Fitting an antibody to a SpoVT-AbrB domain protein

A surface that mixes positive charges with nonpolar side chains poses a double problem. Covering the nonpolar groups is favorable, but covering a charge strips away its water, a cost that needs repaying with hydrogen bonds or an opposite charge. Such a site lies on our target, a SpoVT-AbrB domain-containing protein from Methanosarcinaceae, and the binder is an antibody Fv. All structures and outcomes here are computed, and no effect on binding has been tested by experiment.

Target sequence: MIRTKNGFIIDPEIESYIMENKKDFRVCTTCGGPVIVPTELKPAKPSDIKIEIGDNVLYVSKIQARYLRRFDKFMLEQYRNSPLCSIG

Starting design: VH: EVQLVESGGGLIQPGGSLRLSCSASEFTSNNYRETWVRQAPGKGLEWVSIILIDGVTSYADSVKGRFSISRDDSRNTLYLQMNSLRAEDTAVYYCARNEYDGNSPDTGGYRIIWGQGTMVTVSS VL: QSALTQPPSASGSPGQSVTISCTGTRSDVEDDDDVSWYQQHPGKAPKLIISEYNKRPSGVPARFSGSKSGNRASLTVSGLQTEDEADYYCSSYNYDSISIVFGTGTKVTVL

Computed backbone of the complex, before any changes:
């Protein structure tokens, strides 16, 4: 697990995924728990916490930061088998 | 409706130990965090400790190294282990659960459930 | 751990409005969207009355409202009633240190 400057703990697979995709991502909440999605799908907010990963950013909402500091690989979309429950 | 009930308070001598428990009446699938908050007689609220849903913990400086927060998810019970107790630890101890219940991760929406408190008295 | 600053007391007659300030450092109030307010009657546990600086939980009367400007949050109790006589605390979450801070508390008296 990788510890960031702002005190988050991140699975190295998340770091690798973001660096390989070469784009920005955001941590979001779903009915199935937290998920990491591209900022094209869920735009970052000005208030989001920024985690620098190579030339890219993982954004964390202040809502998420109230409840979570550890991000595991199962937050990556490739490990999810169900659609997001907040479709509306 | 979720209810929280604290137990384990009592009278203890300085240097002693107590373990507080906080039992929740229901499981939740929502994101949540749990805290211990204390209130000395005639005083305001003072944060003691927090545990996040992922198990990350934090403590007030006044209790760091002496108190330990933990959770047993199988019993839906929160604990506070208090060691090396001092007179200034005398207080009513509350547990509280902050449950995030929004349908959107960006809009917020939480509620806080408080227990009724358990009294800890540290005196010779 | 620093406390958020509140006036020690506030008072009003029935039907009037009372506003309570909660002032912290910029990191405790201005940068944190999670400022909450609690009401506590004597001998009772605190009760959440405002979350996220201006959101009112279900079951809380509409006469309670909150706002934030700069490093200051405010709770307003309009149409003051005798049951509003209680202690009020603001609180914020510091995501950098993973900590909660409470305000110093305000005793509201209904005259």
């Amino acid at each position: 697990m990788i510890r960031t400057k702002n005190g988050f703990i991140i699975d190295p697979e998340i770091e690798s995924y973001i660096m390989e995709n070469k784009k920005d991502f955001r941590v979001c909440t779903t009915c199935g728990g937290p998920v990491i999605v591209p900022t094209e799908l869920k735009p970052a907010k000005p208030s989001d916490i920024k985690i620098e990963i190579g030339d890219n950013v993982l954004y964390v909402s202040k809502i998420q930061a109230r409840y979570l500091r550890r991000f595991d690989k199962f937050m990556l979309e490739q490990y999810r088998n169900s659609p997001l429950c907040s479709i509306g | 409706e979720v209810q929280l009930v604290e137990s384990g308070g009592g009278l203890i001598q300085p240097g002693g130990s107590l373990r507080l428990s906080c039992s929740a009446s229901e499981f939740t699938s929502n994101n949540y965090r749990e805290t211990w908050v204390r209130q000395a007689p005639g005083k305001g609220l003072e944060w003691v400790s927090i545990i996040l849903i992922d198990g990350v913990t934090s403590y007030a400086d006044s209790v760091k190294g002496r108190f330990s927060i933990s959770r047993d998810d199988s019993r839906n019970t929160l604990y506070l282990q208090m060691n090396s107790l001092r007179a200034e630890d005398t207080a009513v101890y509350y547990c509280a659960r902050n449950e995030y219940d929004g349908n959107s991760p960006d809009t917020g929406g939480y509620r806080i459930i408080w227990g009724q408190g358990t009294m800890v008295t540290v005196s010779s | 751990q620093s406390a958020l600053t509140q006036p020690p007391s506030a008072s009003g007659s029935p039907g009037q409005s009372v506003t309570i300030s909660c002032t912290g450092t910029r990191s405790d109030v201005e940068d944190d969207d999670d400022v909450s307010w609690y009401q506590q009657h004597p001998g009772k546990a605190p009760k959440l009355i405002i979350s996220e600086y201006n959101k009112r939980p279900s079951g809380v009367p509409a006469r309670f409202s909150g706002s934030k400007s700069g490093n200051r949050a405010s709770l307003t109790v309009s149409g003051l009633q005798t049951e509003d006589e209680a202690d009020y605390y603001c609180s914020s979450y510091n995501y950098d240190s993973i900590s909660i801070v409470f305000g110093t508390g305000t005793k509201v008296t209904v005259l």

Binder residues carry H: for the heavy chain or L: for the light, and target residues have no prefix. Numbering runs sequentially along each chain, without an antibody numbering scheme. The site includes a helix from Lys62 to Tyr67, the loop of Leu68, Arg69 and Arg70, and strand residues Thr29 and Pro34. Each trial alters the parent, the best design so far.

Trial 1 puts phenylalanine in place of L:Tyr93, which in CDR-L3 rests against Arg66 and hydrogen-bonds to the backbone of Ala65. By the model, the variant is far less likely to bind. It has no reliable placement on the target. Phenylalanine lacks the hydroxyl, so this parent may depend on that hydrogen bond.

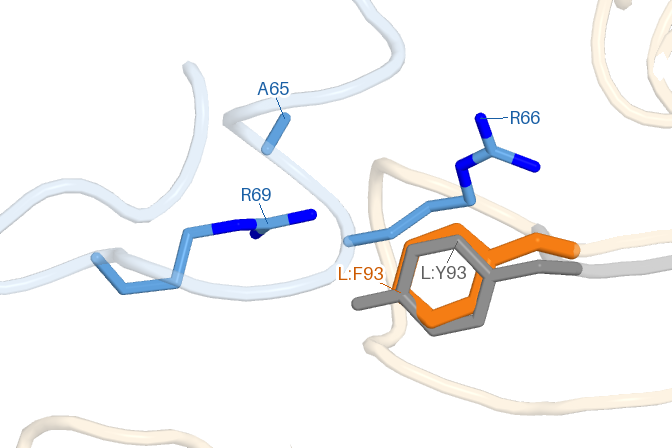
Phenylalanine in place of L:Tyr93 near Ala65, Arg66 and Arg69, with the old side chain gray, the new one orange and the target's residues blue. These views use one predicted model apiece and draw its polar contacts as dashes; the text follows the consensus of the predictions, so the two can differ.

Trial 2 puts leucine in place of H:Asn31, a CDR-H1 residue that only grazes Thr29 and Tyr67. The model finds binding more likely, and this becomes the parent. The leucine lies against Tyr67, and the binder shifts: H:Tyr100 gains a backbone hydrogen bond to Tyr67, while L:Asp34 and L:Tyr93 ease away from Arg66. A nonpolar side chain probably covers the tyrosine ring better than an amide does.

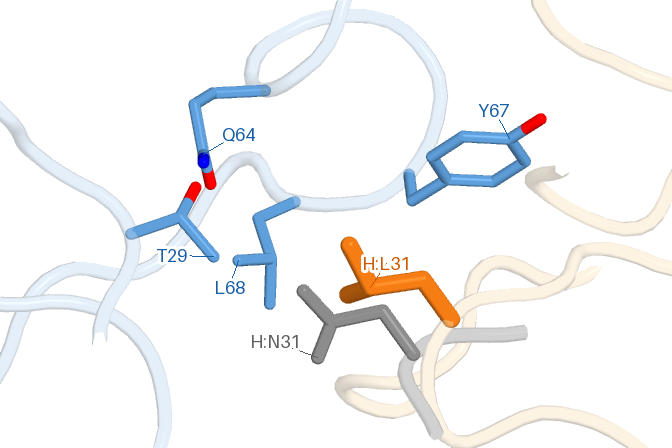
Leucine in place of H:Asn31, with Thr29, Gln64, Tyr67 and Leu68.

Trial 3 tests aspartate in place of H:Gly108, which in CDR-H3 just brushes Arg66. Predicted binding becomes much less likely, and the parent stays. The aspartate finds no lasting partner. Although Arg66 gains contacts elsewhere, it loses H:Arg33 packing, and H:Ile53 loses its backbone hydrogen bond with Tyr67. Replacing flexible glycine may disturb the loop in this setting.

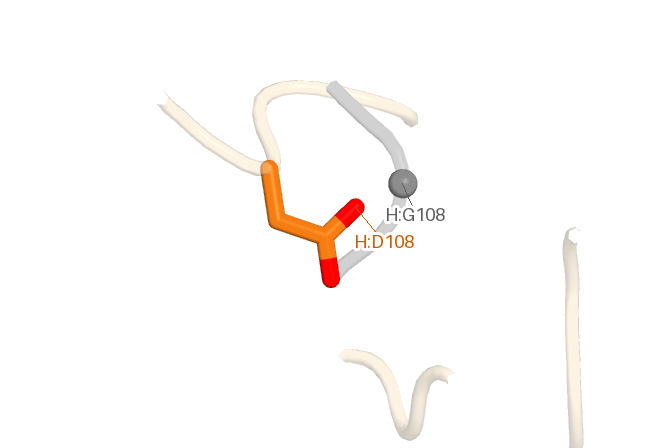
Aspartate in place of H:Gly108, with the old binder overlaid on the new pose and no target residue near enough to draw.

Trial 4 puts phenylalanine in place of H:Asp54, proline in place of H:Gly102, phenylalanine in place of L:Tyr93 and leucine in place of L:Tyr95. The aspartate, in CDR-H2, touches Leu68 and Arg70 and hydrogen-bonds to the backbone of Arg69 and Arg70. The glycine has no steady contact, and L:Tyr93 skims Ala65 and Arg66. L:Tyr95 covers Ile49, Lys62, Ala65 and Arg66, with hydrogen bonds to Lys62 and Arg69.

This combination is more likely to bind, by the model, and all its substitutions carry forward. The binder shifts again, and H:Phe54 spreads over Pro34, Leu68, Arg70, Asp72 and Met75. L:Leu95 stays on the helix and keeps the backbone bond to Arg69, L:Phe93 meets Arg66, and H:Pro102 hardly reaches the target. Broader nonpolar burial is a plausible cause, though no single substitution can claim it. The substitution from trial 1 is tolerated here, perhaps because the tyrosine had already lost its bond to Ala65.

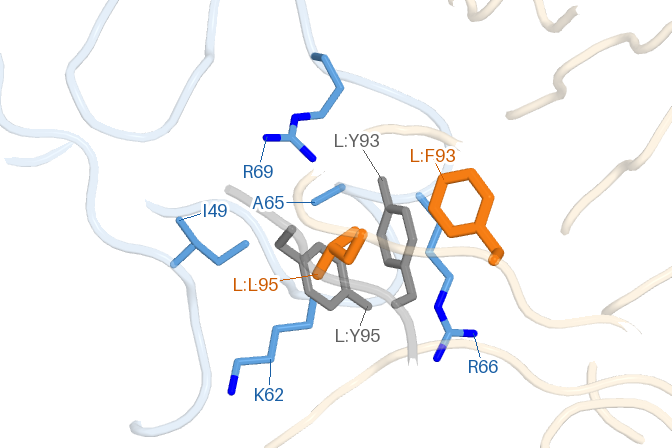
Leucine in place of L:Tyr95 and phenylalanine in place of L:Tyr93, with Ile49, Lys62, Ala65, Arg66 and Arg69.

Trial 5 puts alanine in place of H:Leu31, lysine in place of H:Arg33, arginine in place of H:Pro102 and methionine in place of L:Leu95. H:Leu31 now touches Thr29, Pro34, Gln64 and Tyr67, while H:Arg33 lies on Tyr67 and bonds to the Arg66 backbone. The proline grazes Thr29 and Thr30, and L:Leu95 sits on the helix. The modeled chance of binding falls steeply, so the parent is kept. No dependable complex emerges. Alanine offers less surface, and lysine cannot copy arginine's flat hydrogen-bonding group, either of which might matter.

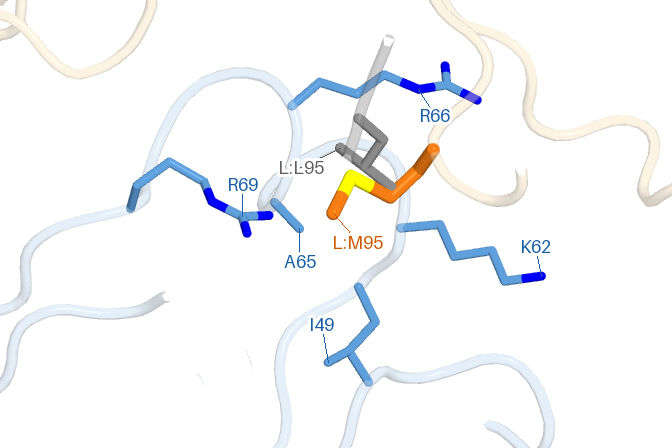
Methionine in place of L:Leu95, with Ile49, Lys62, Ala65, Arg66 and Arg69.

Trial 6 puts phenylalanine in place of H:Ile53, aspartate in place of H:Gly108, glutamine in place of L:Asp32 and glutamate in place of L:Asp34. The isoleucine touches Pro34 and Leu68 and pairs backbones with Tyr67, while the glycine is free of the target. In CDR-L1, L:Asp32 forms a salt bridge with Lys62 and a backbone bond to Arg66, and L:Asp34 leans on Arg66.

The model rates this variant more likely to bind, making it the parent. H:Phe53 preserves the isoleucine's contacts, and L:Glu34 adds a salt bridge to Arg66. Neither L:Gln32 nor H:Asp108 holds a contact, and H:Asn98 loses a hydrogen bond to Tyr67. Glutamate's longer reach and the larger ring may outweigh these losses. The contacts do not explain why H:Asp108 is acceptable now.

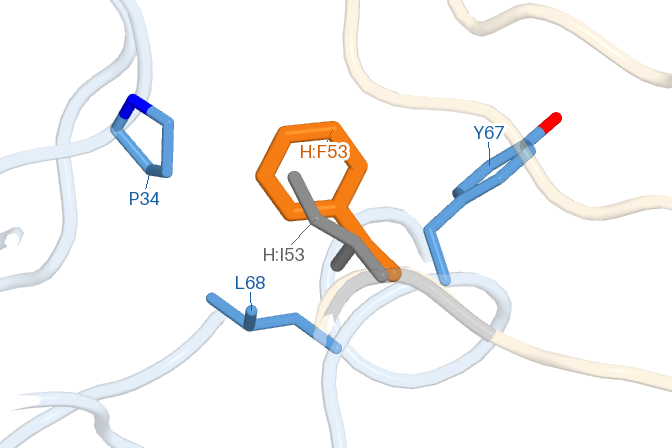
Phenylalanine in place of H:Ile53, with Pro34, Tyr67 and Leu68.

Trial 7 puts phenylalanine in place of H:Ser29, alanine in place of H:Leu52, glycine in place of H:Asn98 and asparagine in place of H:Tyr110. The serine touches Cys31, the leucine Tyr67 and Arg69, and the asparagine Tyr67, while the tyrosine brushes Arg66 and Tyr67. Binding is far less likely, by the model, and the parent stands. The variant's position is uncertain. Trimming side chains around Tyr67 could leave its ring poorly supported.

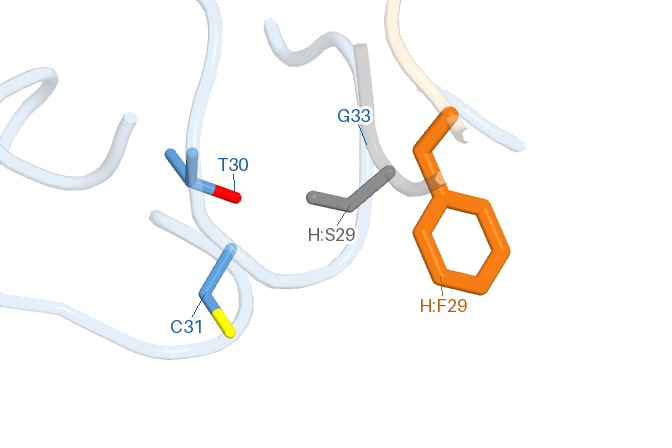
Phenylalanine in place of H:Ser29, overlaid on the parent's pose, with Thr30, Cys31 and Gly33.

Trial 8 puts phenylalanine in place of both H:Tyr32 and H:Tyr110, and asparagine in place of both H:Leu52 and H:Phe53. The tyrosines lie at the fringe of Tyr67, while the other pair covers Pro34 and the stretch from Tyr67 to Arg69. The model judges the result much less likely to bind, and it is dropped. H:Asn52 retains its neighbors and H:Phe110 gains Ile63 and Arg66, but H:Asn53 loses Pro34 and the backbone bond with Tyr67. H:Arg33 also releases the Arg66 backbone, and H:Phe54 leaves Met75. A small amide seems a poor cover for this nonpolar patch.

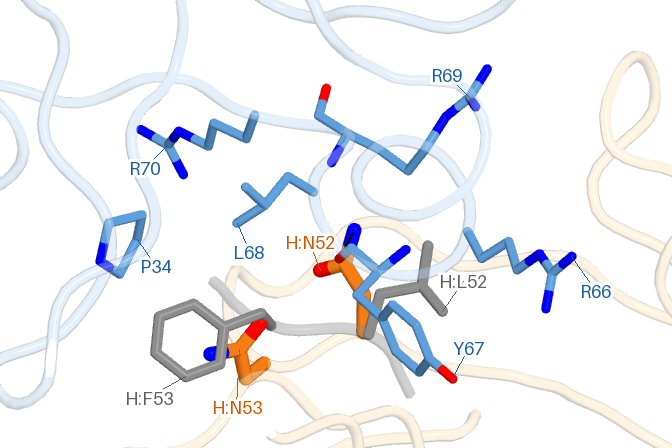
Asparagine in place of H:Leu52 and H:Phe53, with Pro34 and Arg66 through Arg70.

Trial 9 puts arginine in place of H:Tyr32, glutamine in place of H:Arg33, tyrosine in place of L:Glu34 and phenylalanine in place of L:Leu95. H:Tyr32 grazes Tyr67, and the others all engage Arg66, by a hydrogen bond, a salt bridge and packing respectively. The variant is far less likely to bind in the model, leaving the parent unchanged. No convincing arrangement is found. Removing an acid beside Arg66 while altering its backbone partner is a possible cause.

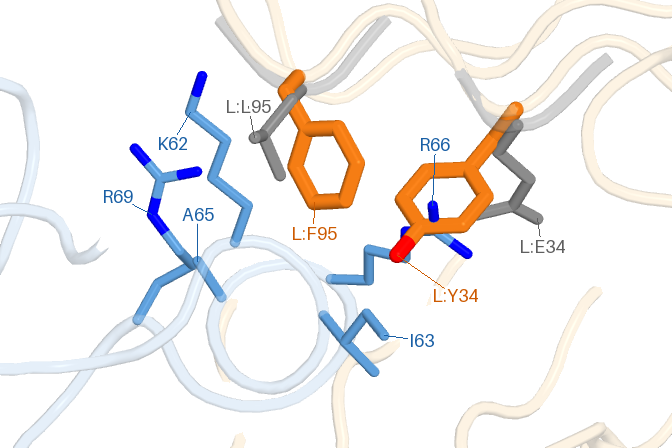
Phenylalanine in place of L:Leu95 and tyrosine in place of L:Glu34, overlaid on the parent's pose, with Lys62, Ile63, Ala65, Arg66 and Arg69.

Trial 10 puts isoleucine in place of both H:Phe53 and H:Val56, phenylalanine in place of H:Tyr100 and asparagine in place of H:Tyr110. H:Phe53 holds Pro34, Tyr67 and Leu68, the valine touches Arg69, H:Tyr100 covers Ile63 and Tyr67, and H:Tyr110 remains peripheral. By the model, binding is less likely, so the parent remains. Contacts at H:100 and H:110 persist, and H:Ile56 adds Arg70, but H:Ile53 keeps only Leu68. H:Arg33 and H:Phe54 suffer the same losses as in trial 8. This suggests that the ring at H:53 steadies its neighbors, although isoleucine managed the backbone bond in earlier parents.

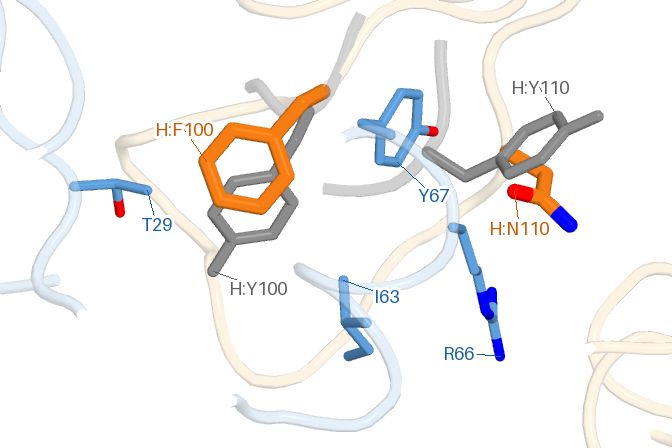
Phenylalanine in place of H:Tyr100 and asparagine in place of H:Tyr110, with Thr29, Ile63, Arg66 and Tyr67.

Trial 11 puts arginine in place of H:Leu31, leucine in place of both H:Tyr32 and L:Phe93, and aspartate in place of L:Leu95. The heavy-chain pair borders Tyr67, with H:Leu31 extending to Pro34, and the light-chain pair lies against Arg66. The model makes binding far less likely, and nothing carries forward. It cannot settle on a complex, perhaps because charges now occupy positions where leucines covered the target.

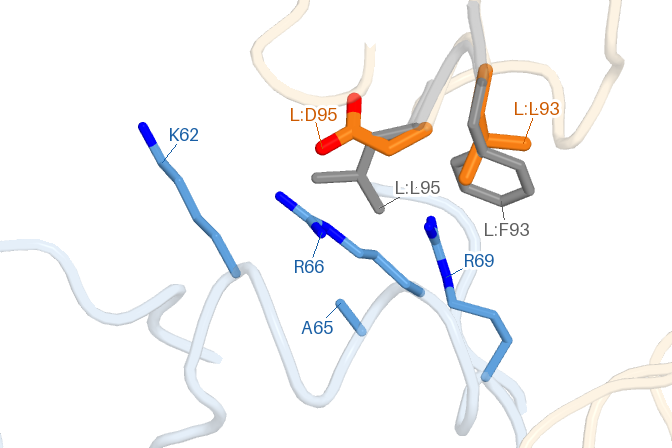
Aspartate in place of L:Leu95 and leucine in place of L:Phe93, overlaid on the parent's pose, with Lys62, Ala65, Arg66 and Arg69.

Trial 12 tests lysine in place of H:Asn98, which rests on Tyr67. The variant is about as likely to bind, by the model, and the parent is retained. Lysine still touches Tyr67 but brings its positive charge near Arg66. New contacts elsewhere, including a salt bridge from H:Asp106 to Lys45, may offset the repulsion.

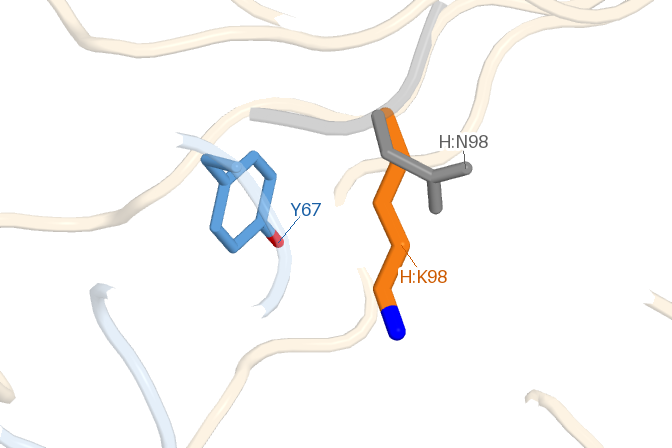
Lysine in place of H:Asn98, with Tyr67.

Trial 13 puts phenylalanine in place of H:Leu31, leucine in place of H:Phe54, glutamate in place of H:Tyr100 and serine in place of L:Asp33. H:Leu31 and H:Tyr100 both touch Tyr67, H:Phe54 spans Pro34, Leu68, Arg70, Asp72, Phe74 and Met75, and the aspartate skims Arg66. The predicted likelihood of binding drops sharply, and the variant is set aside. H:Leu54 reaches only Arg70, H:Glu100 scarcely meets Ile63 or Tyr67, H:Phe31 misses Gln64, and L:Ser33 has no stable contact. Lost aromatic coverage is the likeliest explanation.

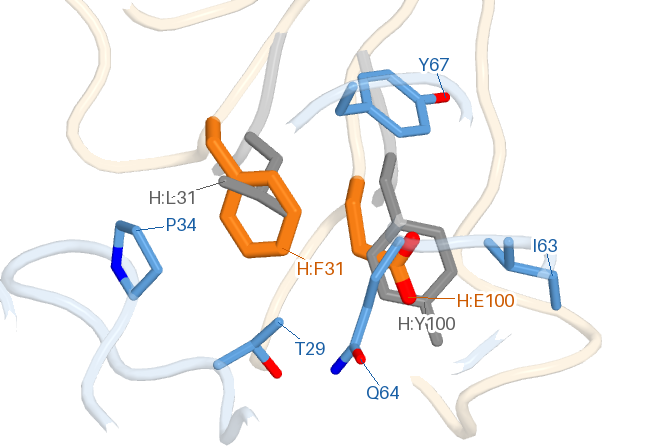
Phenylalanine in place of H:Leu31 and glutamate in place of H:Tyr100, with Thr29, Pro34, Ile63, Gln64 and Tyr67.

Trial 14 tests histidine in place of H:Asn30, which has no lasting target contact. The model sees binding as about equally likely, and the parent stays. Histidine is similarly disengaged, so this position probably contributes little.

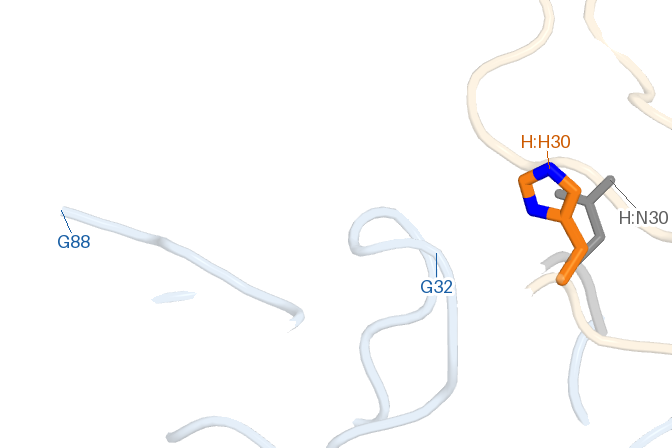
Histidine in place of H:Asn30, with Gly32 and Gly88.

Trial 15 puts aspartate in place of H:Leu52, tyrosine in place of both H:Phe53 and H:Glu99, and threonine in place of L:Ile98. The leucine and isoleucine both touch Arg69, the phenylalanine covers Pro34 and Leu68, and all the heavy-chain residues contact Tyr67, the glutamate through its backbone. This design is much less likely to bind, by the model, and is discarded. Its placement is unresolved. Despite the nearby arginine, an acid at H:52 may be costly to bury against Tyr67.

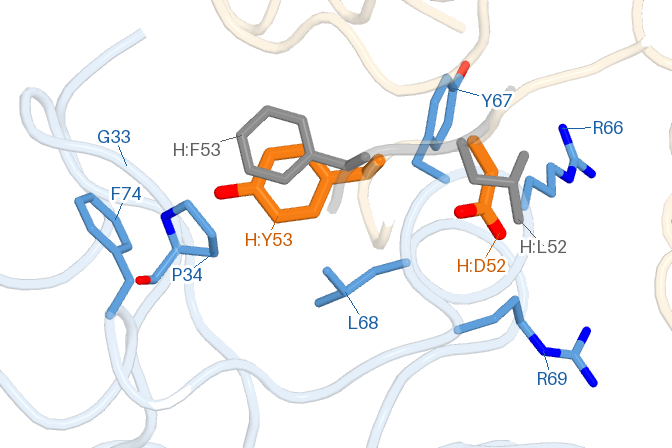
Tyrosine in place of H:Phe53 and aspartate in place of H:Leu52, overlaid on the parent's pose, with Gly33, Pro34, Arg66 through Arg69 and Phe74.

Trial 16 tests tryptophan in place of H:Leu52, which lies against Tyr67 and Arg69. By the model, the variant is far less likely to bind, so the parent holds. No trustworthy complex forms. The indole is probably too bulky for the space that leucine fills.

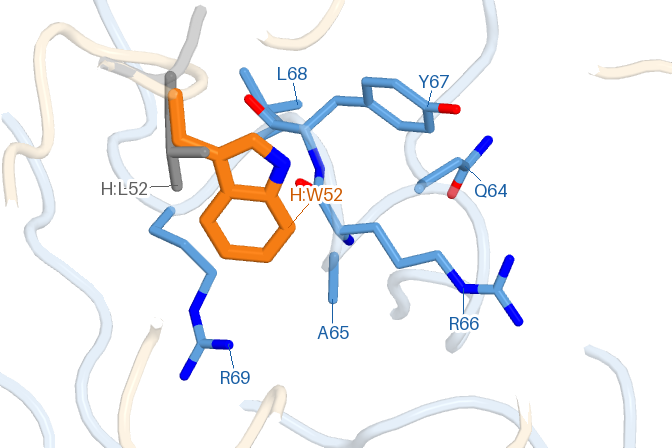
Tryptophan in place of H:Leu52, overlaid on the parent's pose, with Gln64 through Arg69.

The best design overall comes from trial 6 and includes the substitutions of trials 2 and 4. The model is confident of its interface and rates it far more likely to bind than the starting design.

Final design: VH: EVQLVESGGGLIQPGGSLRLSCSASEFTSNLYRETWVRQAPGKGLEWVSIILFFGVTSYADSVKGRFSISRDDSRNTLYLQMNSLRAEDTAVYYCARNEYDPNSPDTDGYRIIWGQGTMVTVSS VL: QSALTQPPSASGSPGQSVTISCTGTRSDVEDQDEVSWYQQHPGKAPKLIISEYNKRPSGVPARFSGSKSGNRASLTVSGLQTEDEADYYCSSFNLDSISIVFGTGTKVTVL

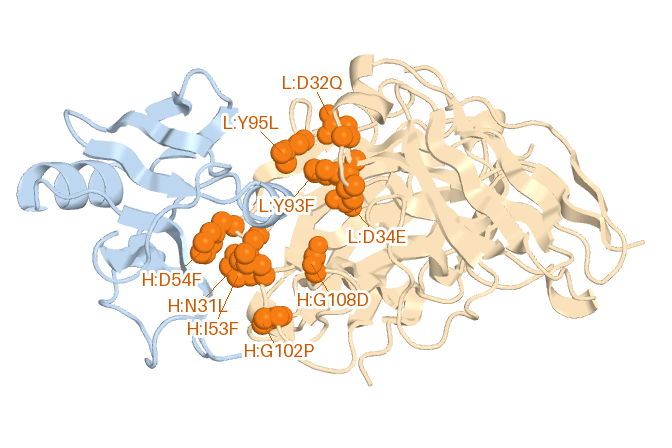
The final complex, with the target pale blue, the binder pale orange and side chains that differ from the start as orange spheres.

The predictions favor a binder that surrounds Tyr67 and covers the neighboring nonpolar patch. That means leucines at H:31 and H:52, an aromatic ring at H:100, and phenylalanines at H:53 and H:54 over Pro34 and Leu68, with the backbone of H:53 bonded to Tyr67. Around Arg66 they favor the acids L:Glu34 and L:Glu52, a hydrogen bond from H:Arg33 to its backbone, and packing from L:Phe93 and L:Leu95.

They disfavor extra bulk at H:52 and, on the less direct evidence of combined substitutions, small or charged replacements for the nonpolar residues. H:30 and H:98 show some latitude. Judgments at L:93 and H:108 depend on the parent, since the same substitutions appear in both far poorer and improved designs.